The target is an acetyltransferase from the Terrabacteria group, possibly a single domain of it: MNSPKQDVELQIVYEEHEEDYKAICDRLYNYNVRETKGLLKKPGKSINLFLRDMEGQAVGGIFCATYCETLYIDNFWIDEEYRNYGSGKSLLLQAESIASSMGCKLAHTSTFSYQAPEFYQKMGYEVFGVIDEYPEGIVQYFLKKRL

The starting design is a 92-residue minibinder: SDLEEAYKLFDTVPNGDFKERLKKFVEIADAESPEEARKIIKAELEKMSHKEKEQFLATAQKALAETDYDGVEDFLIFLIVIIINLLIEEAQ

Structure prediction before any mutation:
């Protein structure tokens, strides 16, 4: 008799395997496209805006991606000596405008208490979540703005 | 450059001055480094009136809303940023 009941034997392996990593991620992508009826079919678009000085040196930037009709602001930095010129406001407004043109309805980001949460609030973002369990009293604010 | 993507961009644009300028800008972007292309395209846009730049911007934004092609999106965003920067400078 050649039919032991098939229990699936699985093992958990710590490894790096680029091909299998990509294959599993592709299966998740296909599932997401199916479950959202095509909303996630278009891959996320990177929107990377640089602030450069007259010599072409990068002195800041805002680095974002679109996802499911939202703009996620991943990284936003301006060198301290180049602040107070309105460049941060310009970078953020341009990223929001581009995202809006691409159909985004919401922008969101997170920032730590030692960074600039007040800047986002002045730009019309509202806090919708907080993580205050970080060491040294560090707080993370999650912010959103309708576009 | 991807000529088929460029063709698709041109198909969404009405014939006229905008389309002719856009073709020229695509040619510049294809022939030059990104840095040089930016300088040349900025200089050409500076020749336009404020109203012409506003109309050009609106048309570029509409084209961006209507395309799914990554290379076309990159070019339109590149162009839109140059135009917005010029319009901001003029409002100062």
């Amino acid at each position: 008799m050649n039919s032991p009941k098939q229990d699936v034997e699985l093992q958990i392996v710590y490894e790096e395997h680029e091909e299998d990593y990509k294959a599993i991620c592709d299966r998740l992508y296909n599932y997401n496209v199916r479950e959202t009826k095509g909303l996630l079919k278009k891959p996320g678009k990177s929107i990377n805006l640089f602030l450069r000085d007259m010599e072409g040196q990068a002195v800041g930037g805002i680095f974002c991606a679109t996802y499911c009709e939202t703009l996620y602001i991943d990284n936003f930095w301006i060198d301290e000596e180049y602040r107070n010129y309105g460049s941060g406001k310009s970078l953020l407004l341009q990223a929001e405008s581009i995202a809006s043109s691409m159909g985004c309805k919401l922008a969101h980001t997170s920032t730590f208490s030692y960074q600039a949460p007040e800047f986002y609030q002045k730009m019309g973002y509202e806090v919708f979540g907080v993580i205050d369990e970080y060491p040294e009293g560090i707080v993370q604010y999650f912010l959103k703005k309708r576009l | 450059s991807d000529l088929e993507e460029a063709y698709k961009l041109f198909d969404t644009v009405p014939n006229g001055d905008f389309k002719e300028r856009l073709k020229k800008f695509v040619e510049i972007a294809d022939a030059e480094s990104p840095e040089e292309a930016r300088k040349i395209i900025k200089a050409e846009l500076e020749k336009m009136s404020h109203k012409e730049k506003e109309q050009f911007l609106a048309t570029a934004q509409k084209a961006l809303a209507e395309t799914d092609y990554d290379g076309v999106e990159d070019f339109l965003i590149f162009l839109i940023v140059i135009i917005i920067n010029l319009l901001i400078e003029e409002a100062q």

The target's site combines a helical surface (S90, Q94, S97, I98, S101, M102), a strand residue (L49) and two loop lysines (K42, K45). The binder meets it with helices 4 and 5 and the loop between them. All mutations are in the binder, and the starting design is the first running best. Both the structures and the effects at their interfaces are computed, not measured.

## Variant 1

What does I77→R do in helix 5?

Prediction: It greatly destabilizes the complex. Binder I77 rests against target I98, whereas the arginine variant has no reliable placement. A charged group probably suits this hydrophobic patch poorly.

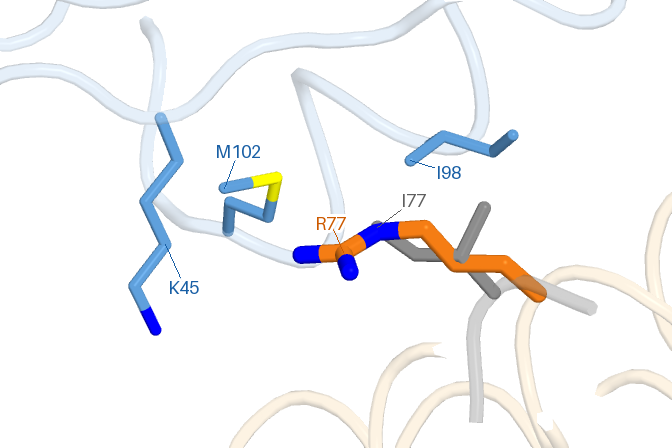
I77→R near target K45, I98 and M102, with the old side chain gray, the new one orange and target residues blue. Only one of the repeated predictions is pictured each time, with dashes for its possible hydrogen bonds; the text counts only contacts that most of the models share.

## Variant 2

How does A65→G/D70→S fare?

Prediction: The complex is far less stable. Binder A65 grazes target S101, and D70 holds target K45 by a salt bridge and a backbone hydrogen bond. No convincing bound structure emerges, and neither mutation can be blamed individually.

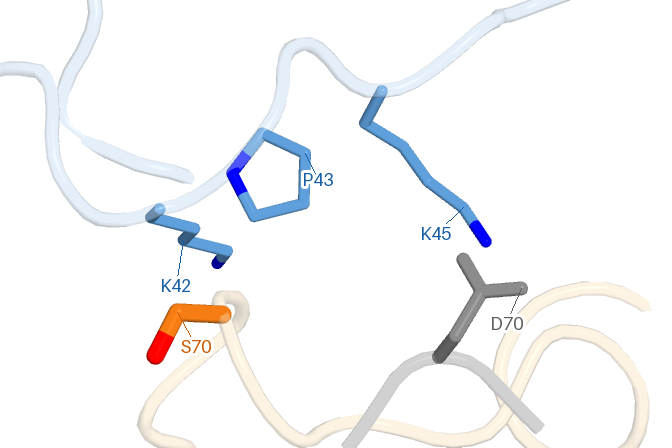
D70→S, overlaid on the earlier design's pose, near target K42, P43 and K45.

## Variant 3

What follows from Q61→K in helix 4?

Prediction: Strong destabilization follows. Binder Q61 only brushes target S97 and S101, yet lysine leaves the binding arrangement uncertain. Such light contacts do not explain so large an effect.

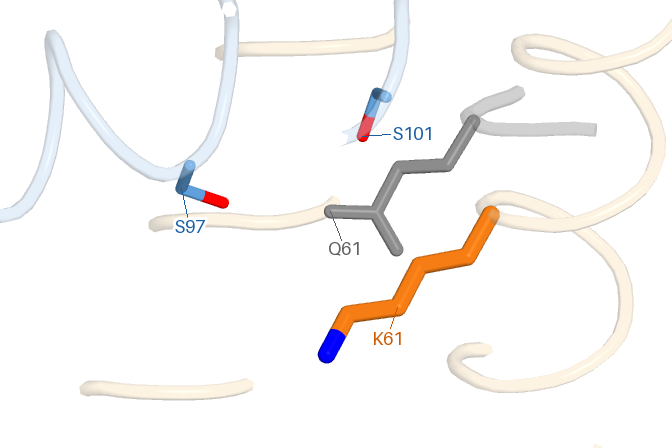
Q61→K beside target S97 and S101.

## Variant 4

What happens with I88→E, late in helix 5?

Prediction: It stabilizes the complex and is carried forward. Both side chains merely skim target S90 and Q94, so the contacts give no clear cause. Glutamate may suit these polar neighbours better.

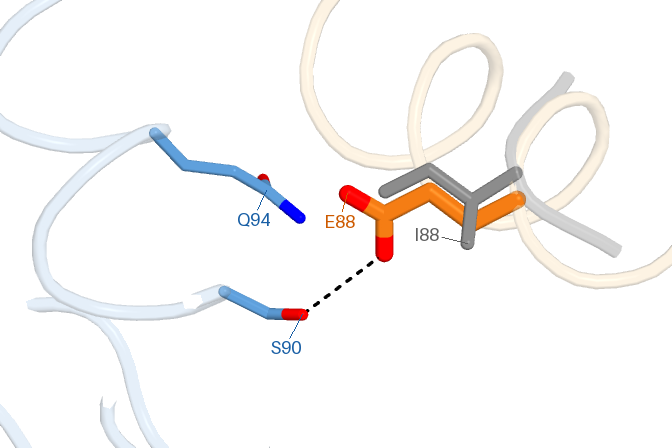
I88→E beside target S90 and Q94.

## Variant 5

How does D70→Y compare with the running best?

Prediction: The complex is destabilized. Tyrosine lies against target K42, P43 and K45 and hydrogen-bonds to the P43 backbone, replacing aspartate's bonds to K45. The ring touches more of this loop, but its bulk may fit awkwardly.

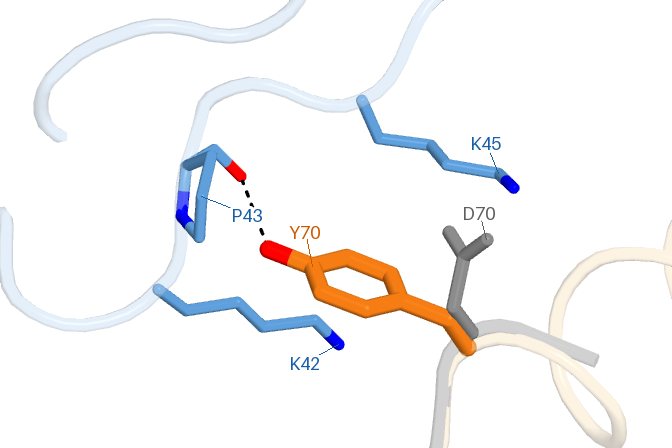
D70→Y beside target K42, P43 and K45.

## Variant 6

What about D70→P at the same position?

Prediction: Stability is essentially unchanged, and the running best keeps D70. Proline gives up both bonds to target K45 and hardly contacts it, suggesting those bonds are dispensable. Its rigidity may compensate near the start of helix 5.

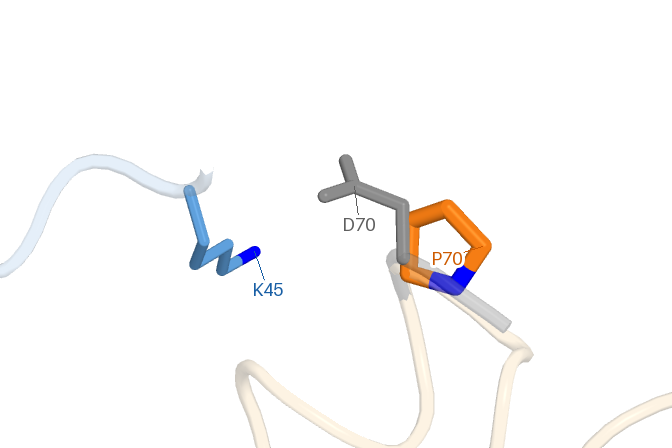
D70→P beside target K45.

## Variant 7

What is the effect of L64→H/E88→L?

Prediction: The pair sharply destabilizes the complex. Binder L64 sits against target S101 and M102, and E88 near target S90 and Q94. The variant cannot be placed reliably, and either change in polarity could be responsible.

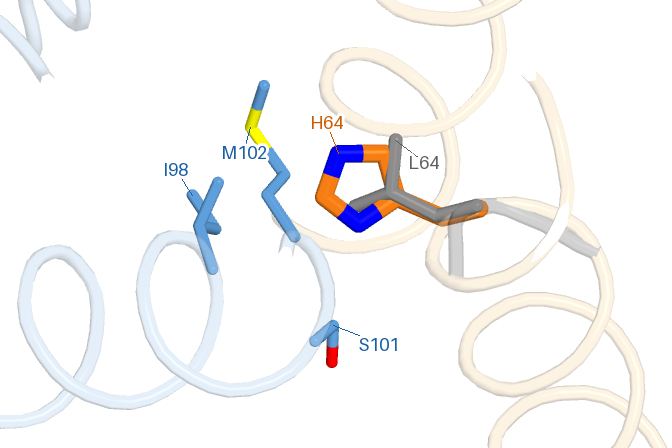
L64→H, overlaid on the earlier design's pose, near target I98, S101 and M102.

## Variant 8

How does the complex respond to V81→F in helix 5?

Prediction: It becomes much less stable. Binder V81 lightly meets target L49, Q94 and I98, and phenylalanine yields no dependable arrangement. The space is probably too tight for a ring.

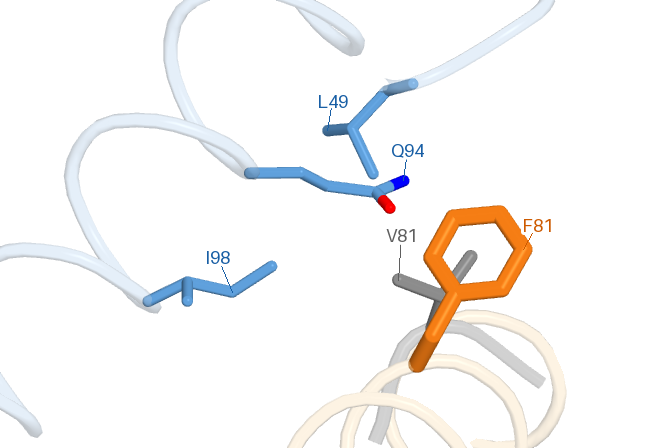
V81→F among target L49, Q94 and I98.

## Variant 9

What does E73→Q do in helix 5?

Prediction: The complex is stabilized, and Q73 joins E88 in the running best. Glutamate's salt bridge to target K42 gives way to glutamine packing against target K45, while binder D68 gains packing against K42. With binder D68, D70 and D74 already pairing with these lysines, another acid may be surplus.

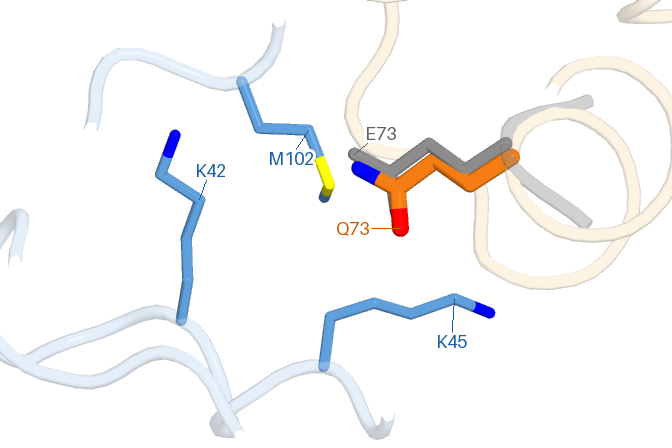
E73→Q near target K42, K45 and M102.

## Variant 10

What happens when E88→I restores isoleucine?

Prediction: The reversal destabilizes the complex. Isoleucine grazes target Q94 but no longer S90, and binder D68 loses its packing against target K42. This supports a preference for glutamate at this polar end.

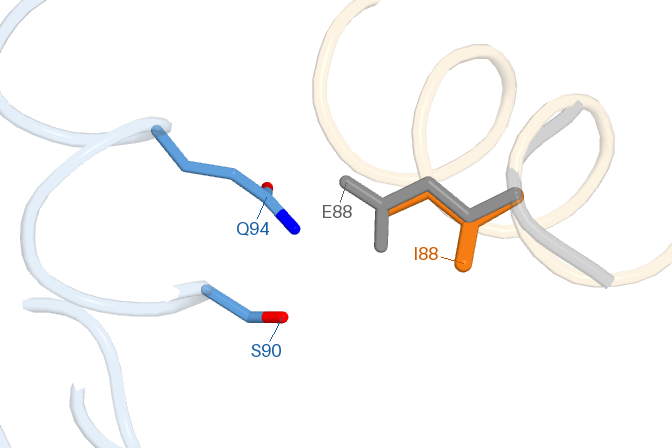
E88→I beside target S90 and Q94.

## Variant 11

How does Q61→H/L64→V fare in helix 4?

Prediction: Stability falls steeply. Histidine touches and hydrogen-bonds to target S97, while valine keeps target S101 but loses M102. Binder E88 gains a hydrogen bond to target S90, and binder D70 replaces Q73 in packing against target K45. Losing the methionine contact may outweigh the gains, though the mutations are not tested separately.

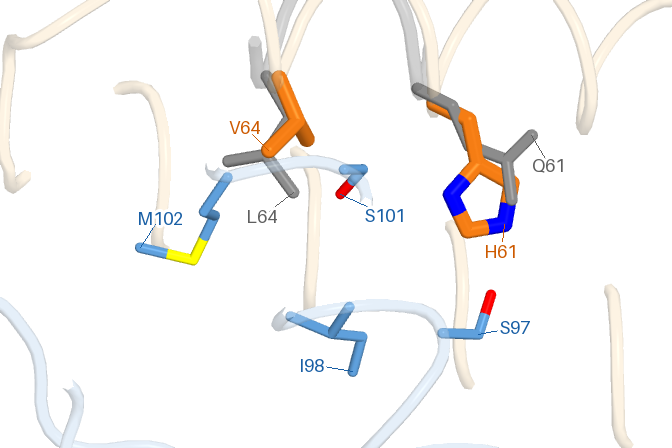
Q61→H/L64→V near target S97, I98, S101 and M102.

## Variant 12

What comes of I77→E?

Prediction: The complex is severely destabilized. Glutamate replaces the hydrophobic partner of target I98, and no trustworthy placement results. Since both charges fare badly here, the position probably needs a nonpolar side chain.

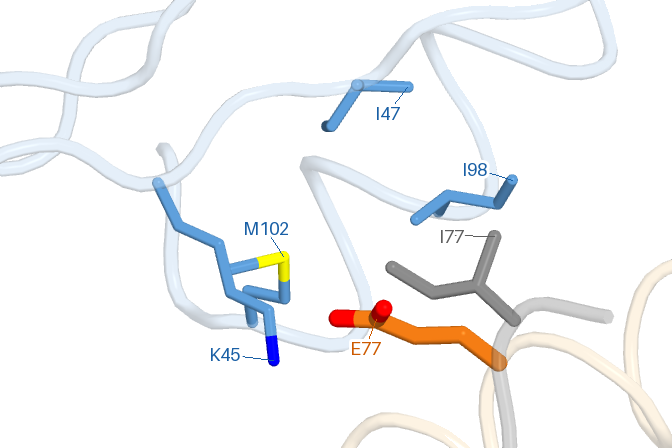
I77→E near target K45, I47, I98 and M102.

## Variant 13

What does V81→F do now that the binder carries Q73?

Prediction: It again greatly destabilizes the complex. Valine's light contacts with target L49, Q94 and I98 give way to an unresolved arrangement, consistent with crowding in either background.

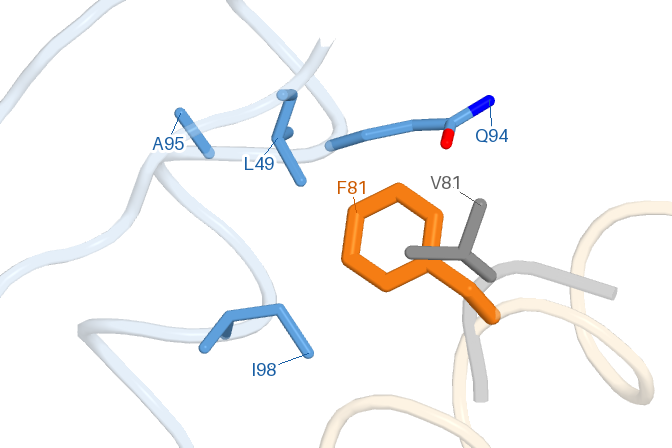
V81→F among target L49, Q94, A95 and I98.

## Variant 14

How does L64→Y affect the complex?

Prediction: A large loss of stability results. Leucine nestles against target S101 and M102, but the tyrosine variant finds no clear fit. Together with the histidine and valine variants, this suggests that leucine's particular shape matters.

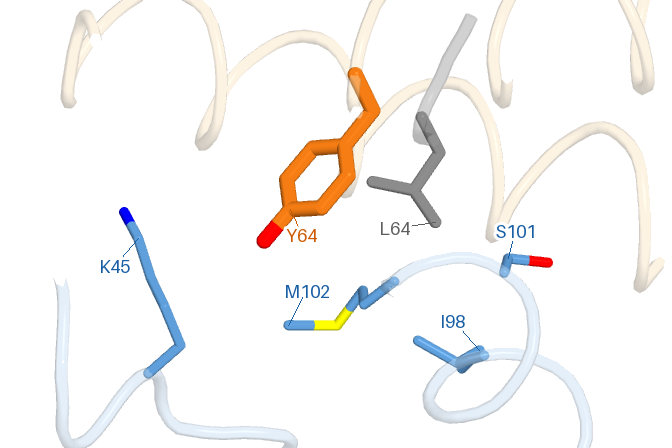
L64→Y near target K45, I98, S101 and M102.

## Variant 15

What follows from Q73→E/V81→M?

Prediction: Together they strongly destabilize the complex. Binder Q73 leans on target K45 and V81 lies near target L49, Q94 and I98; the new contacts are uncertain. Earlier designs accommodate E73, making the longer methionine the likelier cause, though it is not isolated.

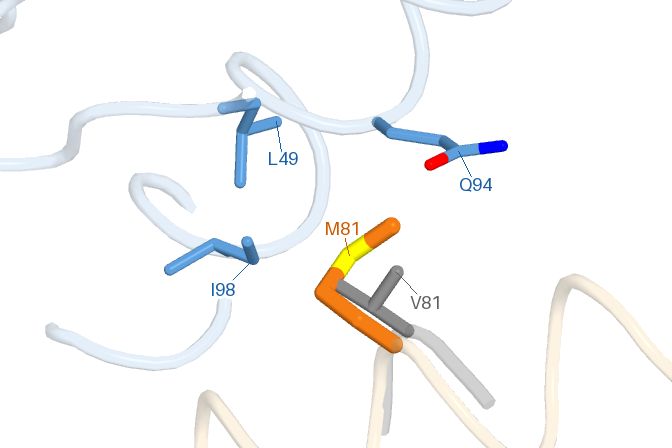
V81→M among target L49, Q94 and I98.

## Variant 16

What is the result of D70→Q/Q73→E?

Prediction: The pair destabilizes the complex. Binder Q70 only skims target P43 and K45, while E73 regains its salt bridge to target K42 and touches M102. Binder E88 gains a hydrogen bond to target S90, but D68 loses packing against target K42. Undoing the favorable Q73 may account for some of the loss.

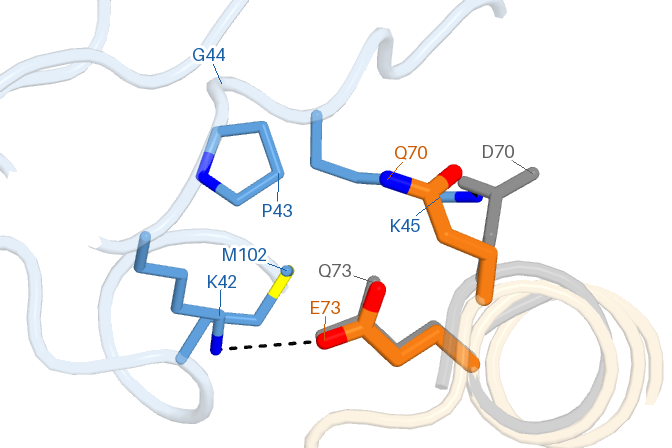
D70→Q/Q73→E near target K42, P43, G44, K45 and M102.

## Variant 17

How does A65→G/I84→S fare?

Prediction: It greatly stabilizes the complex, and both mutations are kept. Where alanine only grazes target S101, glycine forms a backbone-to-backbone hydrogen bond, perhaps because losing the methyl group lets the helices approach. Serine retains isoleucine's packing against target Q94, and binder E88 gains hydrogen bonds to target S90 and Q94. Neither mutation earns the credit alone, and A65→G has the opposite outcome alongside D70→S in an earlier background.

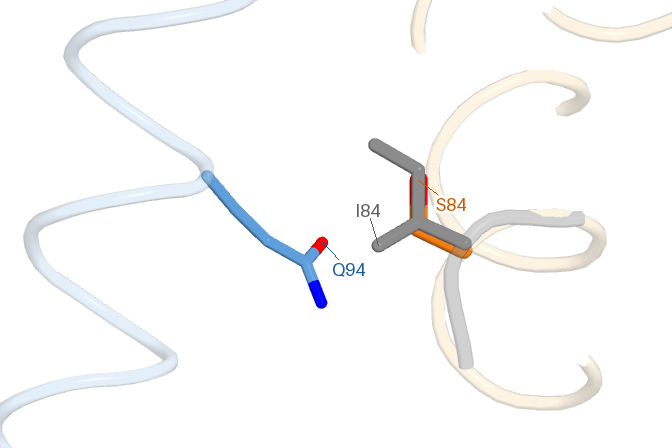
I84→S beside target Q94.

## The overall best

The best design carries A65→G/E73→Q/I84→S/I88→E and is predicted to form a far more stable complex than the start, with a confidently modelled interface: SDLEEAYKLFDTVPNGDFKERLKKFVEIADAESPEEARKIIKAELEKMSHKEKEQFLATAQKALGETDYDGVQDFLIFLIVIISNLLEEEAQ

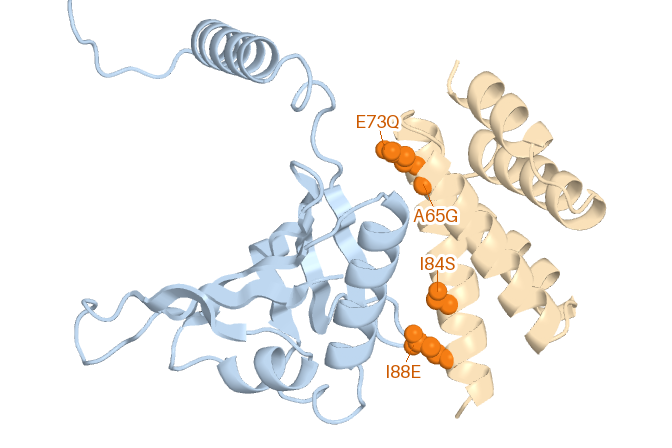
The final complex, with the target pale blue, the binder pale orange and the side chains that differ from the start as orange spheres.

## What this target wants

The predictions favor a closely fitted aliphatic centre: binder L64 against target M102, binder I77 against target I98, and a compact valine at binder position 81. They disfavor charge at 77, rings at 64 or 81, and lysine at 61.

Along the target helix, the favored partners are small or polar. Binder Q61 hydrogen-bonds to target S97, and binder G65 to the backbone of target S101. Binder S84, N85 and E88 gather around target Q94, with E88 also reaching target S90. G65 and S84 are supported only as a pair.

At the target's lysine loop, the favored design pairs binder D68 with K42 and binder D70 and D74 with K45, while keeping a neutral glutamine at 73. Binder position 70 tolerates proline but does worse with tyrosine, so neither an extra salt bridge nor broader contact guarantees better predicted binding.